Nanobody variants against a bacterial SH3 domain from Moraxella cuniculi

The starting design was a nanobody that sat against a bacterial SH3 domain from Moraxella cuniculi using all three of its CDR loops. All structures and binding outcomes described here were computational predictions, not measurements.

Target sequence: MNIKLIAFALIGTLGALTANANQYTLQSGSAYIQTKTDGYVYMRNAPHPNATRIQRLNDYTDVQVLSCEGRTVRRTDVAAQGQKGKWCRVSANGRTGYVFSPYLRYY

Starting nanobody: QVQLVESGGGLVQAGGSLRLSCAASGFTFDILKEAWYRQAPGKEREWVAAILVPDGITKYADSVKGRFTISRDNAKNTVYLQMNSLKPEDTAVYYCYVFSSGAYWGQGTQVTVSA

The two are predicted to dock like this:
Amino acid sequence: MNIKLIAFALIGTLGALTANANQYTLQSGSAYIQTKTDGYVYMRNAPHPNATRIQRLNDYTDVQVLSCEGRTVRRTDVAAQGQKGKWCRVSANGRTGYVFSPYLRYY
Amino acid sequence: QVQLVESGGGLVQAGGSLRLSCAASGFTFDILKEAWYRQAPGKEREWVAAILVPDGITKYADSVKGRFTISRDNAKNTVYLQMNSLKPEDTAVYYCYVFSSGAYWGQGTQVTVSA
């Protein structure tokens, strides 16, 4: 069974209205980077803060959020300031990797 | 089909001004962000200015703050970049960028600032 297809369908089902409604219901997965400190975050190759960096994503960089599965964790390092969230798979600048969910603001 | 058509580039002396336009058409989803990037010869493409369409928030790279102004005409789906007090280091190909259901790029327009 393709769990990815089921997740896609569930997301699409939540926004499954007329085609016109999709224009106003937040084009699913569209988001941008927003940090509390007008900074940047790294896209990582695995869902943790010490994983290898793929690229730097500055504030307001557009991303597509592909999935936010897994456990909610609290990050205690200085950059995350104790925030809770999930590591989400995102696509940005033609690359795919992980970004911690509190840095994502949906349109 | 989605089209981004830039115009307004050209040759200008240092201290002069240019206004770039980017007309966007063919989008089926609302435009969420419009931006300008530039790429000088031998350098990586860099962000210049952006406007977040739902909130109206504008942002600028430090190198252009106070000299460049981004704006849009909502009725025409056209974004502008007013460039004042131009310097030779502003010489580059300027690209329109639109974020909607994904990222879209224009073909670029040359801006050349002579000393």

Residues are numbered sequentially along each chain, not by an antibody scheme. In CDR1, Phe29, Asp30 and Leu32 met loop residues of the target: Gln23, Gln27 and the C-terminal Tyr107. Lys33 reached the target's strand residues Tyr60 and Asp62, and Lys59 of CDR2 also lay on Tyr60. From CDR3, Tyr97 and Phe99 converged on Asp62. Every edit was made in the nanobody, and each variant was compared with the working design, the best one up to that point.

The first variant, p.Phe29Arg + p.Tyr97Phe, altered a CDR1 ring that rested on the target's Gln23 and Gln27 and a CDR3 tyrosine that hydrogen-bonded to its Asp62. Predicted binding was reduced, and the starting design was kept. The variant could not be placed reliably on the target. Losing the tyrosine hydroxyl or putting a charge in place of a packing ring could each have been responsible.

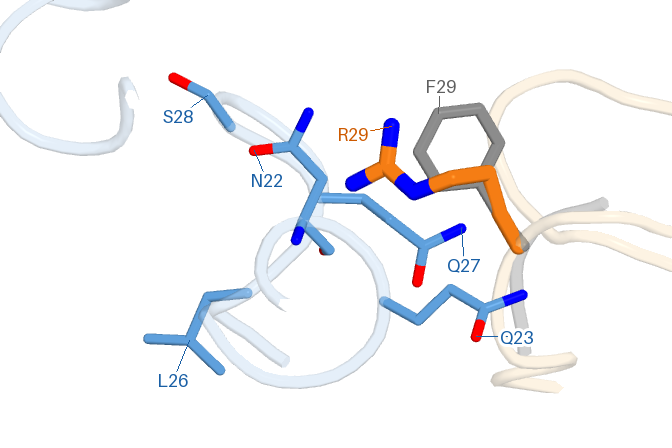
Close-up of p.Phe29Arg near target Gln23, Leu26 and Gln27, with the old side chain gray, the new one orange and target residues blue. Each close-up shows one of several predicted models, with close polar atoms joined by dashes; the text counts only contacts that most of the models share.

In CDR2, p.Leu52Glu replaced a leucine that only grazed the target's Tyr32 and Tyr107. The predicted effect was positive, and this became the working design. Glu52 hydrogen-bonded to target Tyr60 and lay against it. The nanobody's Lys33 and Ala50 also settled onto that tyrosine, while Phe29 left Gln23. A carboxylate can accept a hydrogen bond where leucine cannot, which probably helped organize this patch.

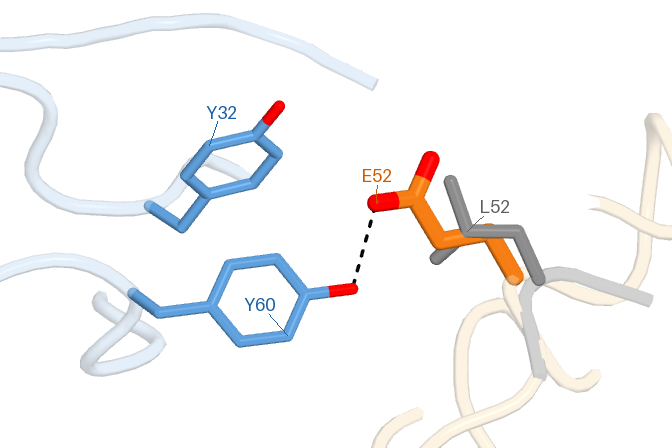
The p.Leu52Glu edit beside target Tyr32 and Tyr60.

The variant p.Asp30Glu + p.Lys33Arg lengthened two CDR1 side chains without changing their charges. The backbone of Asp30 had bonded to target Gln27. Lys33 had formed a salt bridge with Asp62, hydrogen-bonded to the Tyr60 backbone and packed against both residues and Tyr107. A large predicted loss followed, and the pair was dropped. No dependable pose emerged. Arginine's broad guanidinium group may not have fitted the lysine's site, although this variant alone could not separate the edits.

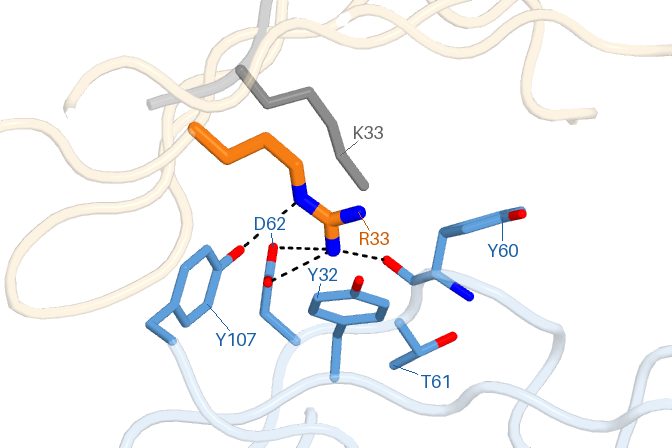
The p.Lys33Arg edit among target Tyr60, Asp62 and Tyr107.

With p.Lys33Val, the same lysine, bridging the target's Tyr60 and Asp62, became short and nonpolar. Predicted affinity was far lower, so Lys33 stayed. The binding position became uncertain, plausibly because valine could supply neither the salt bridge nor the hydrogen bond.

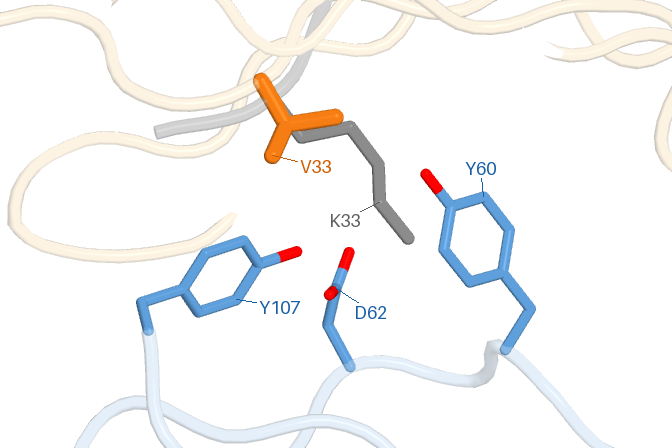
The p.Lys33Val edit with target Tyr60, Asp62 and Tyr107.

In CDR3, p.Tyr97Asp exchanged the tyrosine that bonded to and leaned on target Asp62. This variant was far inferior by the score and was discarded. It had no well-defined pose. The edit removed a ring and a hydrogen-bond donor, and it probably brought two negative charges together.

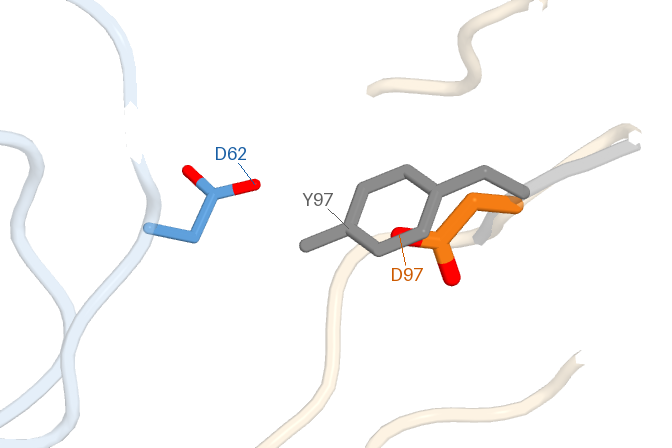
The p.Tyr97Asp edit opposite target Asp62.

The edit p.Asp30Trp put a bulky ring at the CDR1 position whose main chain bonded to target Gln27. Predicted binding was essentially unchanged, and Asp30 was retained. Trp30 made the same backbone bond and added no steady contact, suggesting that its side chain contributed little.

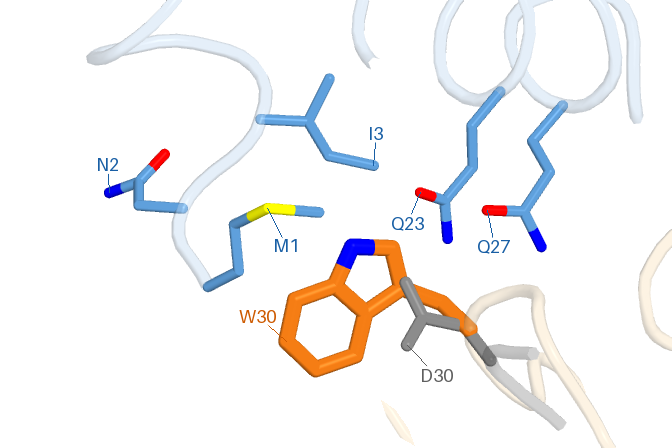
The p.Asp30Trp edit near target Ile3, Gln23 and Gln27.

In p.Phe99Trp, the CDR3 ring lying on the target's Ser30, Asp62 and Tyr107 was enlarged. The result was a predicted gain, and Trp99 joined Glu52 in the working design. It kept those contacts, extended over Val63 and Gln64, and hydrogen-bonded to Ser30. The indole's wider face and NH donor likely suited this partly polar strand surface.

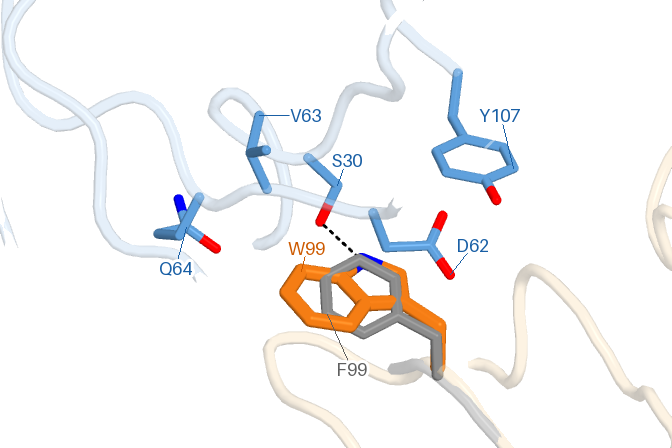
The p.Phe99Trp edit with target Ser30, Asp62, Val63, Gln64 and Tyr107.

Next door, p.Ser100Thr added a methyl group to a CDR3 residue that brushed target Gln27. The predicted effect was neutral, and the edit was not adopted. The nanobody shifted and the Thr100 backbone bonded to target Ser30, but the contacts did not explain why that bond brought no benefit.

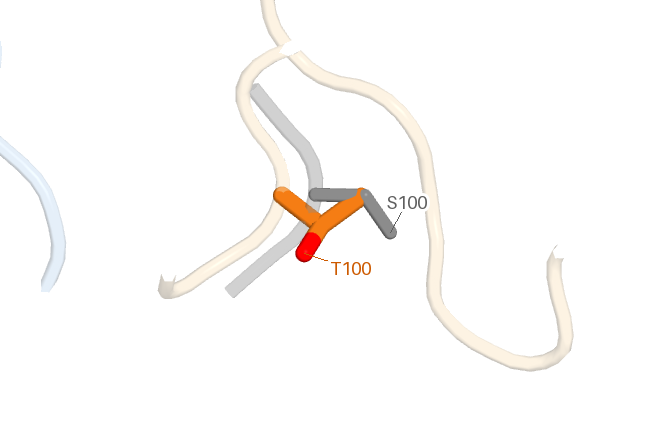
The p.Ser100Thr edit, with no target residue close enough to be drawn.

The variant p.Pro54Arg + p.Ser101Ala changed a CDR2 proline with no stable target contact and a CDR3 serine that skimmed the target's Gln27, Ser30 and Gln64. Predicted binding was improved, and both edits were carried forward. In a shifted pose, Ala101 packed against target Leu26, while Arg54 made only glancing contact with Gln27 and Tyr107. A methyl group is a natural partner for leucine, but removing proline could also have relaxed CDR2, so neither edit could take sole credit.

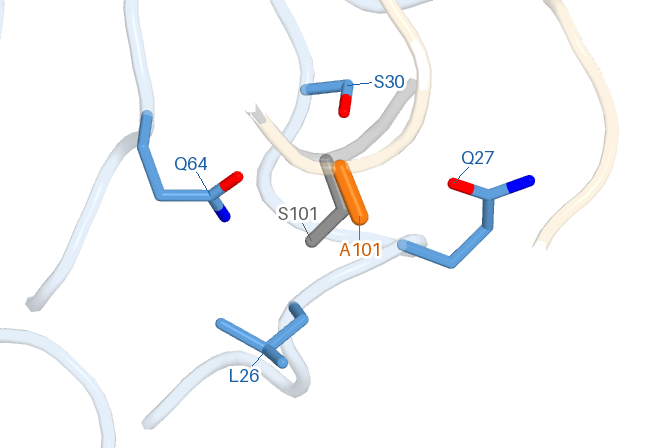
The p.Ser101Ala edit near target Leu26, Gln27, Ser30 and Gln64.

In CDR1, p.Leu32Trp enlarged a leucine that now lay against the target's Gln27 and Tyr107. Predicted affinity was lower, and Leu32 remained. Trp32 held only Tyr107, and the nanobody moved, bringing Trp99 against Tyr107 while breaking the Asp30 backbone bond to Gln27. The indole was probably too bulky to preserve the loop's seating.

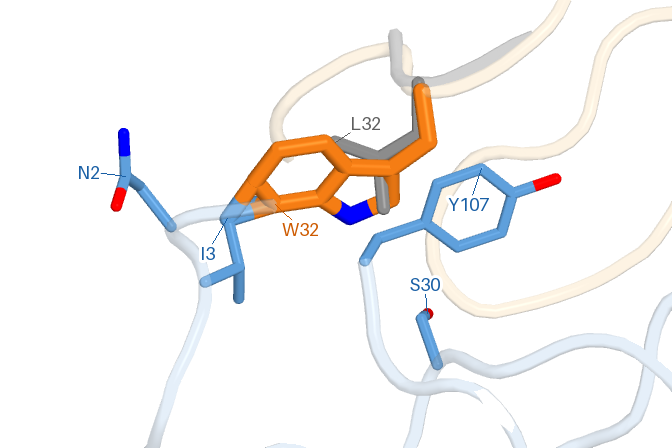
The p.Leu32Trp edit with target Ile3, Ser30 and Tyr107.

The pair p.Asp30Leu + p.Ala103Ser changed the CDR1 residue bonded through its backbone to target Gln27 and a CDR3 alanine at the fringe of the target's helical Ala7. The predicted effect was negative, and neither edit was kept. The pose moved, with Leu30 preserving the backbone bond and Ser103 finding no lasting partner. These small contact changes did not explain the loss.

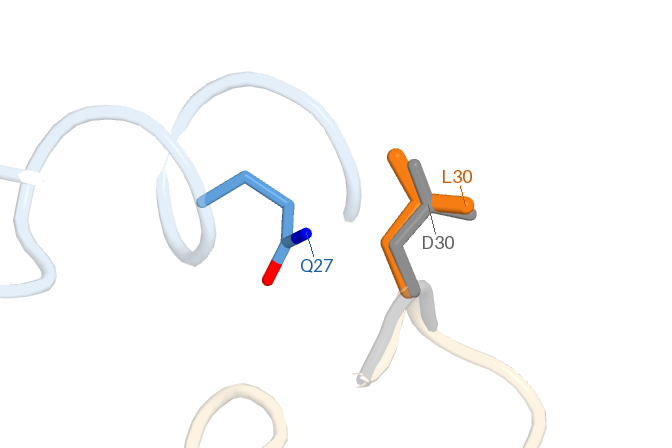
The p.Asp30Leu edit beside target Gln27.

The edit p.Asp30Glu then appeared alone, extending the residue whose backbone bonded to target Gln27. Predicted affinity was about the same, so the working design stood. Glu30 only brushed Gln27, suggesting that the bond was dispensable. Although the background had since changed, this pointed to p.Lys33Arg as the likelier cause of the earlier pair's large loss.

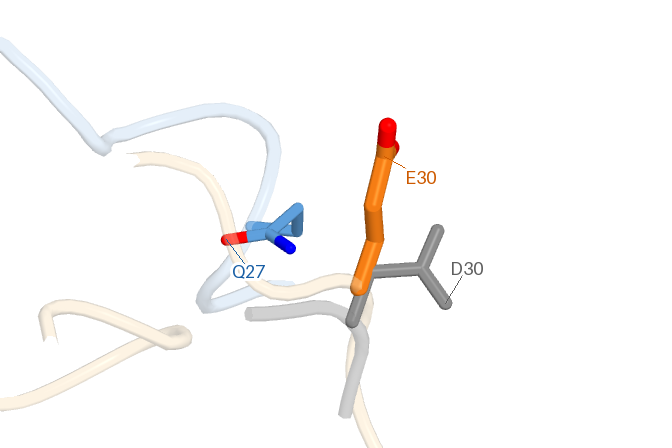
The p.Asp30Glu edit beside target Gln27.

In p.Leu32Trp + p.Lys59Arg, the CDR1 leucine against target Gln27 and Tyr107 changed together with the CDR2 lysine on target Tyr60. The variant was inferior by the score and was set aside. Arg59 gained a hydrogen bond to Tyr60, and Trp32 met Ser30 and Tyr107. However, the pose shifted, framework Trp47 came off Tyr60 and Asp30 lost its bond. Trp32 had already caused a predicted loss alone, so the arginine's own effect remained unclear.

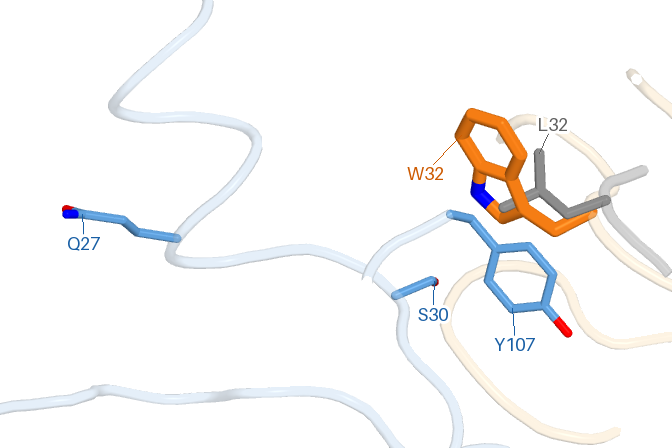
The p.Leu32Trp edit among target Gln27, Ser30 and Tyr107.

The variant p.Ile57Glu + p.Ala101Ser altered a CDR2 isoleucine with no regular target contact and the CDR3 alanine resting on target Leu26. Predicted binding was reduced, and both edits were rejected. The nanobody repositioned, Glu57 found no partner, and Ser101 left Leu26 and merely grazed Gln64. This was consistent with a preference for alanine beside Leu26, though the added charge could also have mattered.

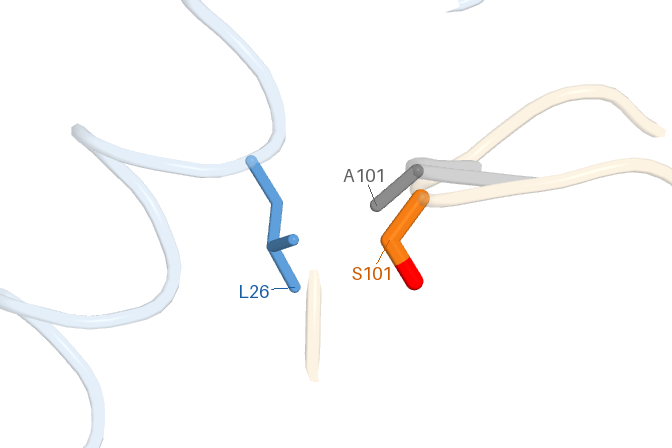
The p.Ala101Ser edit next to target Leu26.

With p.Lys59Gly, the CDR2 side chain lying along target Tyr60 was removed entirely. The predicted effect was strongly negative, and Lys59 was kept. Gly59 made no steady contact, and the nanobody's Lys33, Trp47 and Ala50 all lost their packing on Tyr60 as the pose changed. A new contact between Ala101 and Gln27 did not compensate. The long side chain apparently supported the whole cluster around the tyrosine.

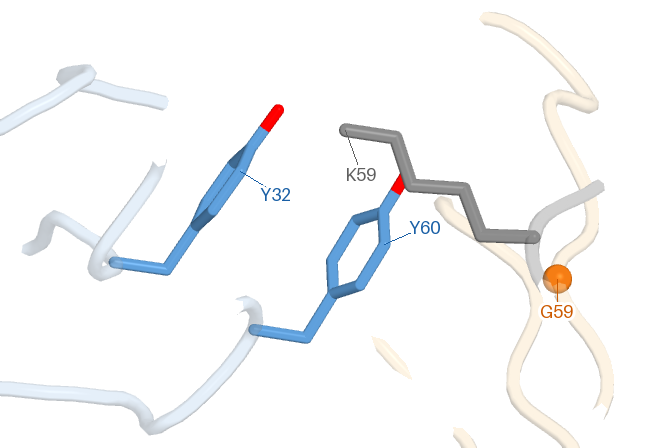
The p.Lys59Gly edit near target Tyr32 and Tyr60.

Within CDR1, p.Leu32Trp + p.Glu34Met changed the leucine touching target Gln27 and Tyr107 and a glutamate with no consistent target contact. This gave a predicted loss, leaving the working design as it was. Met34 stayed uninvolved, and Trp32 lay on Ser30 and Tyr107. In the altered pose, Phe29 and Ala101 both left target Leu26 and the Asp30 bond broke, again suggesting that tryptophan unseated the nanobody from that loop.

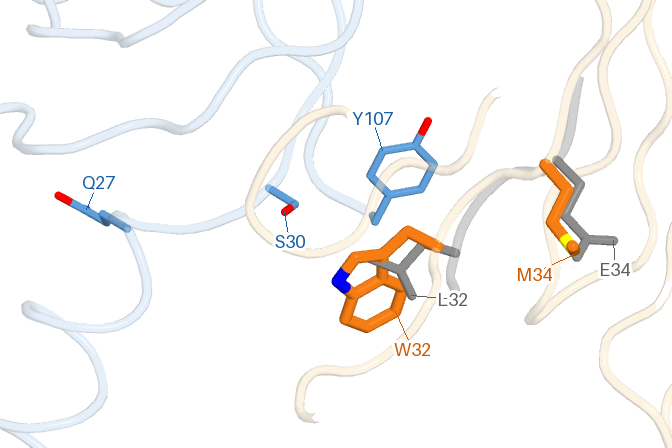
The p.Leu32Trp + p.Glu34Met variant with target Gln27, Ser30 and Tyr107.

The variant p.Leu32Trp + p.Glu52Ala combined that same leucine replacement with truncation of the CDR2 glutamate bonded to target Tyr60. Predicted affinity was much lower, and the pair was not taken up. The pose moved, Trp32 kept only Tyr107 and the Asp30 bond was lost. Ala52 no longer held Tyr60, and Ala50 slipped off it too. Because the drop exceeded that of p.Leu32Trp alone, losing Glu52 probably added to the cost.

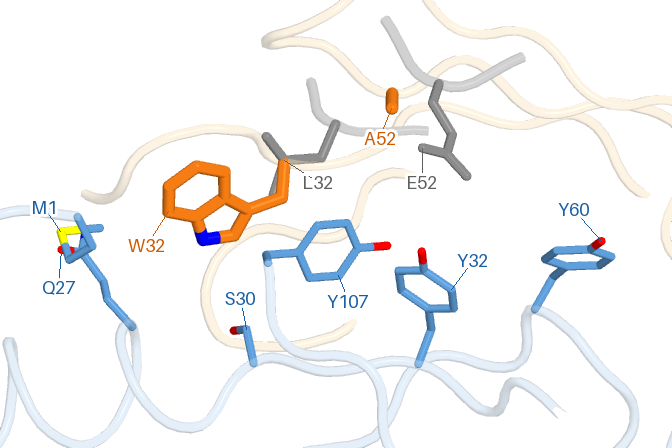
The p.Leu32Trp + p.Glu52Ala variant with target Gln27, Tyr32, Tyr60 and Tyr107.

In p.Leu32Val + p.Lys33Trp, CDR1 lost both the leucine against target Gln27 and Tyr107 and the lysine linking Tyr60 and Asp62. Predicted binding was sharply reduced, and the variant was abandoned. No trustworthy placement was found. Removing the lysine was the likelier cause, given the other variants at that position, but the valine was never tested alone.

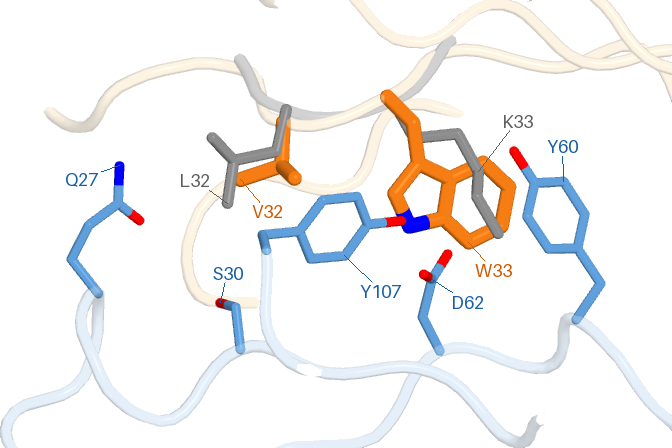
The p.Leu32Val + p.Lys33Trp variant around target Gln27, Tyr60, Asp62 and Tyr107.

The edit p.Tyr97Val put a small nonpolar residue in place of the CDR3 tyrosine bonded to target Asp62. There was a large predicted loss, and Tyr97 was retained. The pose was again unresolved. Since valine is uncharged, repulsion could not account for both this result and p.Tyr97Asp. The missing ring and hydroxyl offered a shared explanation.

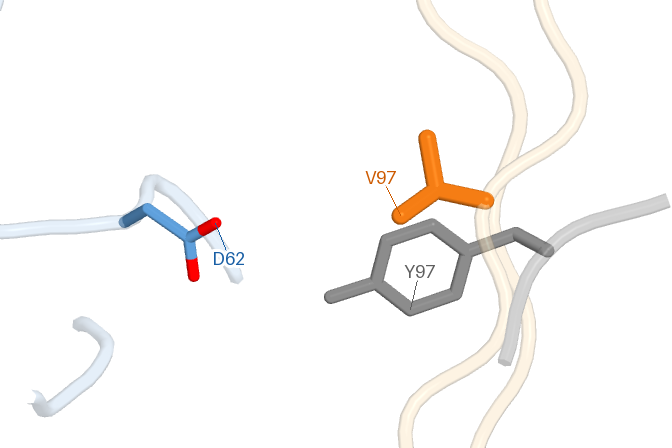
The p.Tyr97Val edit opposite target Asp62.

The best design overall was p.Leu52Glu + p.Pro54Arg + p.Phe99Trp + p.Ser101Ala. It was far superior to the start by the score, although its predicted interface was only moderately confident.

Final nanobody: QVQLVESGGGLVQAGGSLRLSCAASGFTFDILKEAWYRQAPGKEREWVAAIEVRDGITKYADSVKGRFTISRDNAKNTVYLQMNSLKPEDTAVYYCYVWSAGAYWGQGTQVTVSA

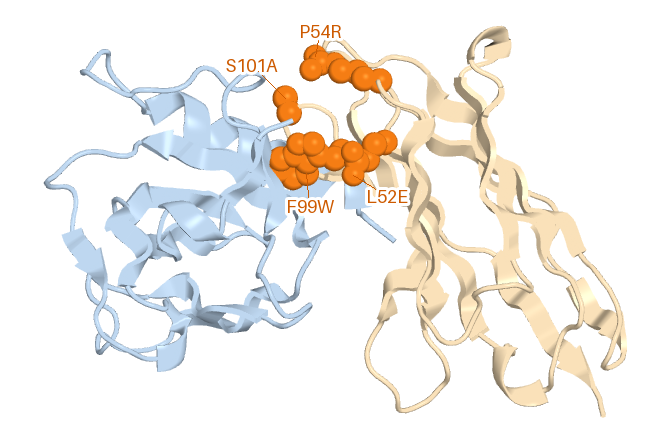
The whole final complex, with the target pale blue, the nanobody pale orange and side chains that differ from the start as orange spheres.

The predictions favored an interface built around the target's Asp62 and Tyr60. At Asp62 they favored the nanobody's Lys33 for a salt bridge and Tyr97 for a hydrogen bond. At Tyr60 they favored a hydrogen-bonding glutamate at nanobody position 52 and a long side chain, here lysine, at 59, with Trp47 and Ala50 completing the cluster. Tryptophan at 99 suited the target's Ser30 and the strand from Asp62 to Gln64. Leucine at 32 fitted against target Gln27 and Tyr107, and alanine at 101 appeared to suit Leu26, though neither it nor Arg54 was tested in isolation.

Position 30 tolerated tryptophan and glutamate without a predicted gain. The changes to avoid, by these predictions, were replacing Lys33, probably even with arginine, replacing Tyr97, stripping the side chain from 52 or 59, and crowding position 32 with tryptophan.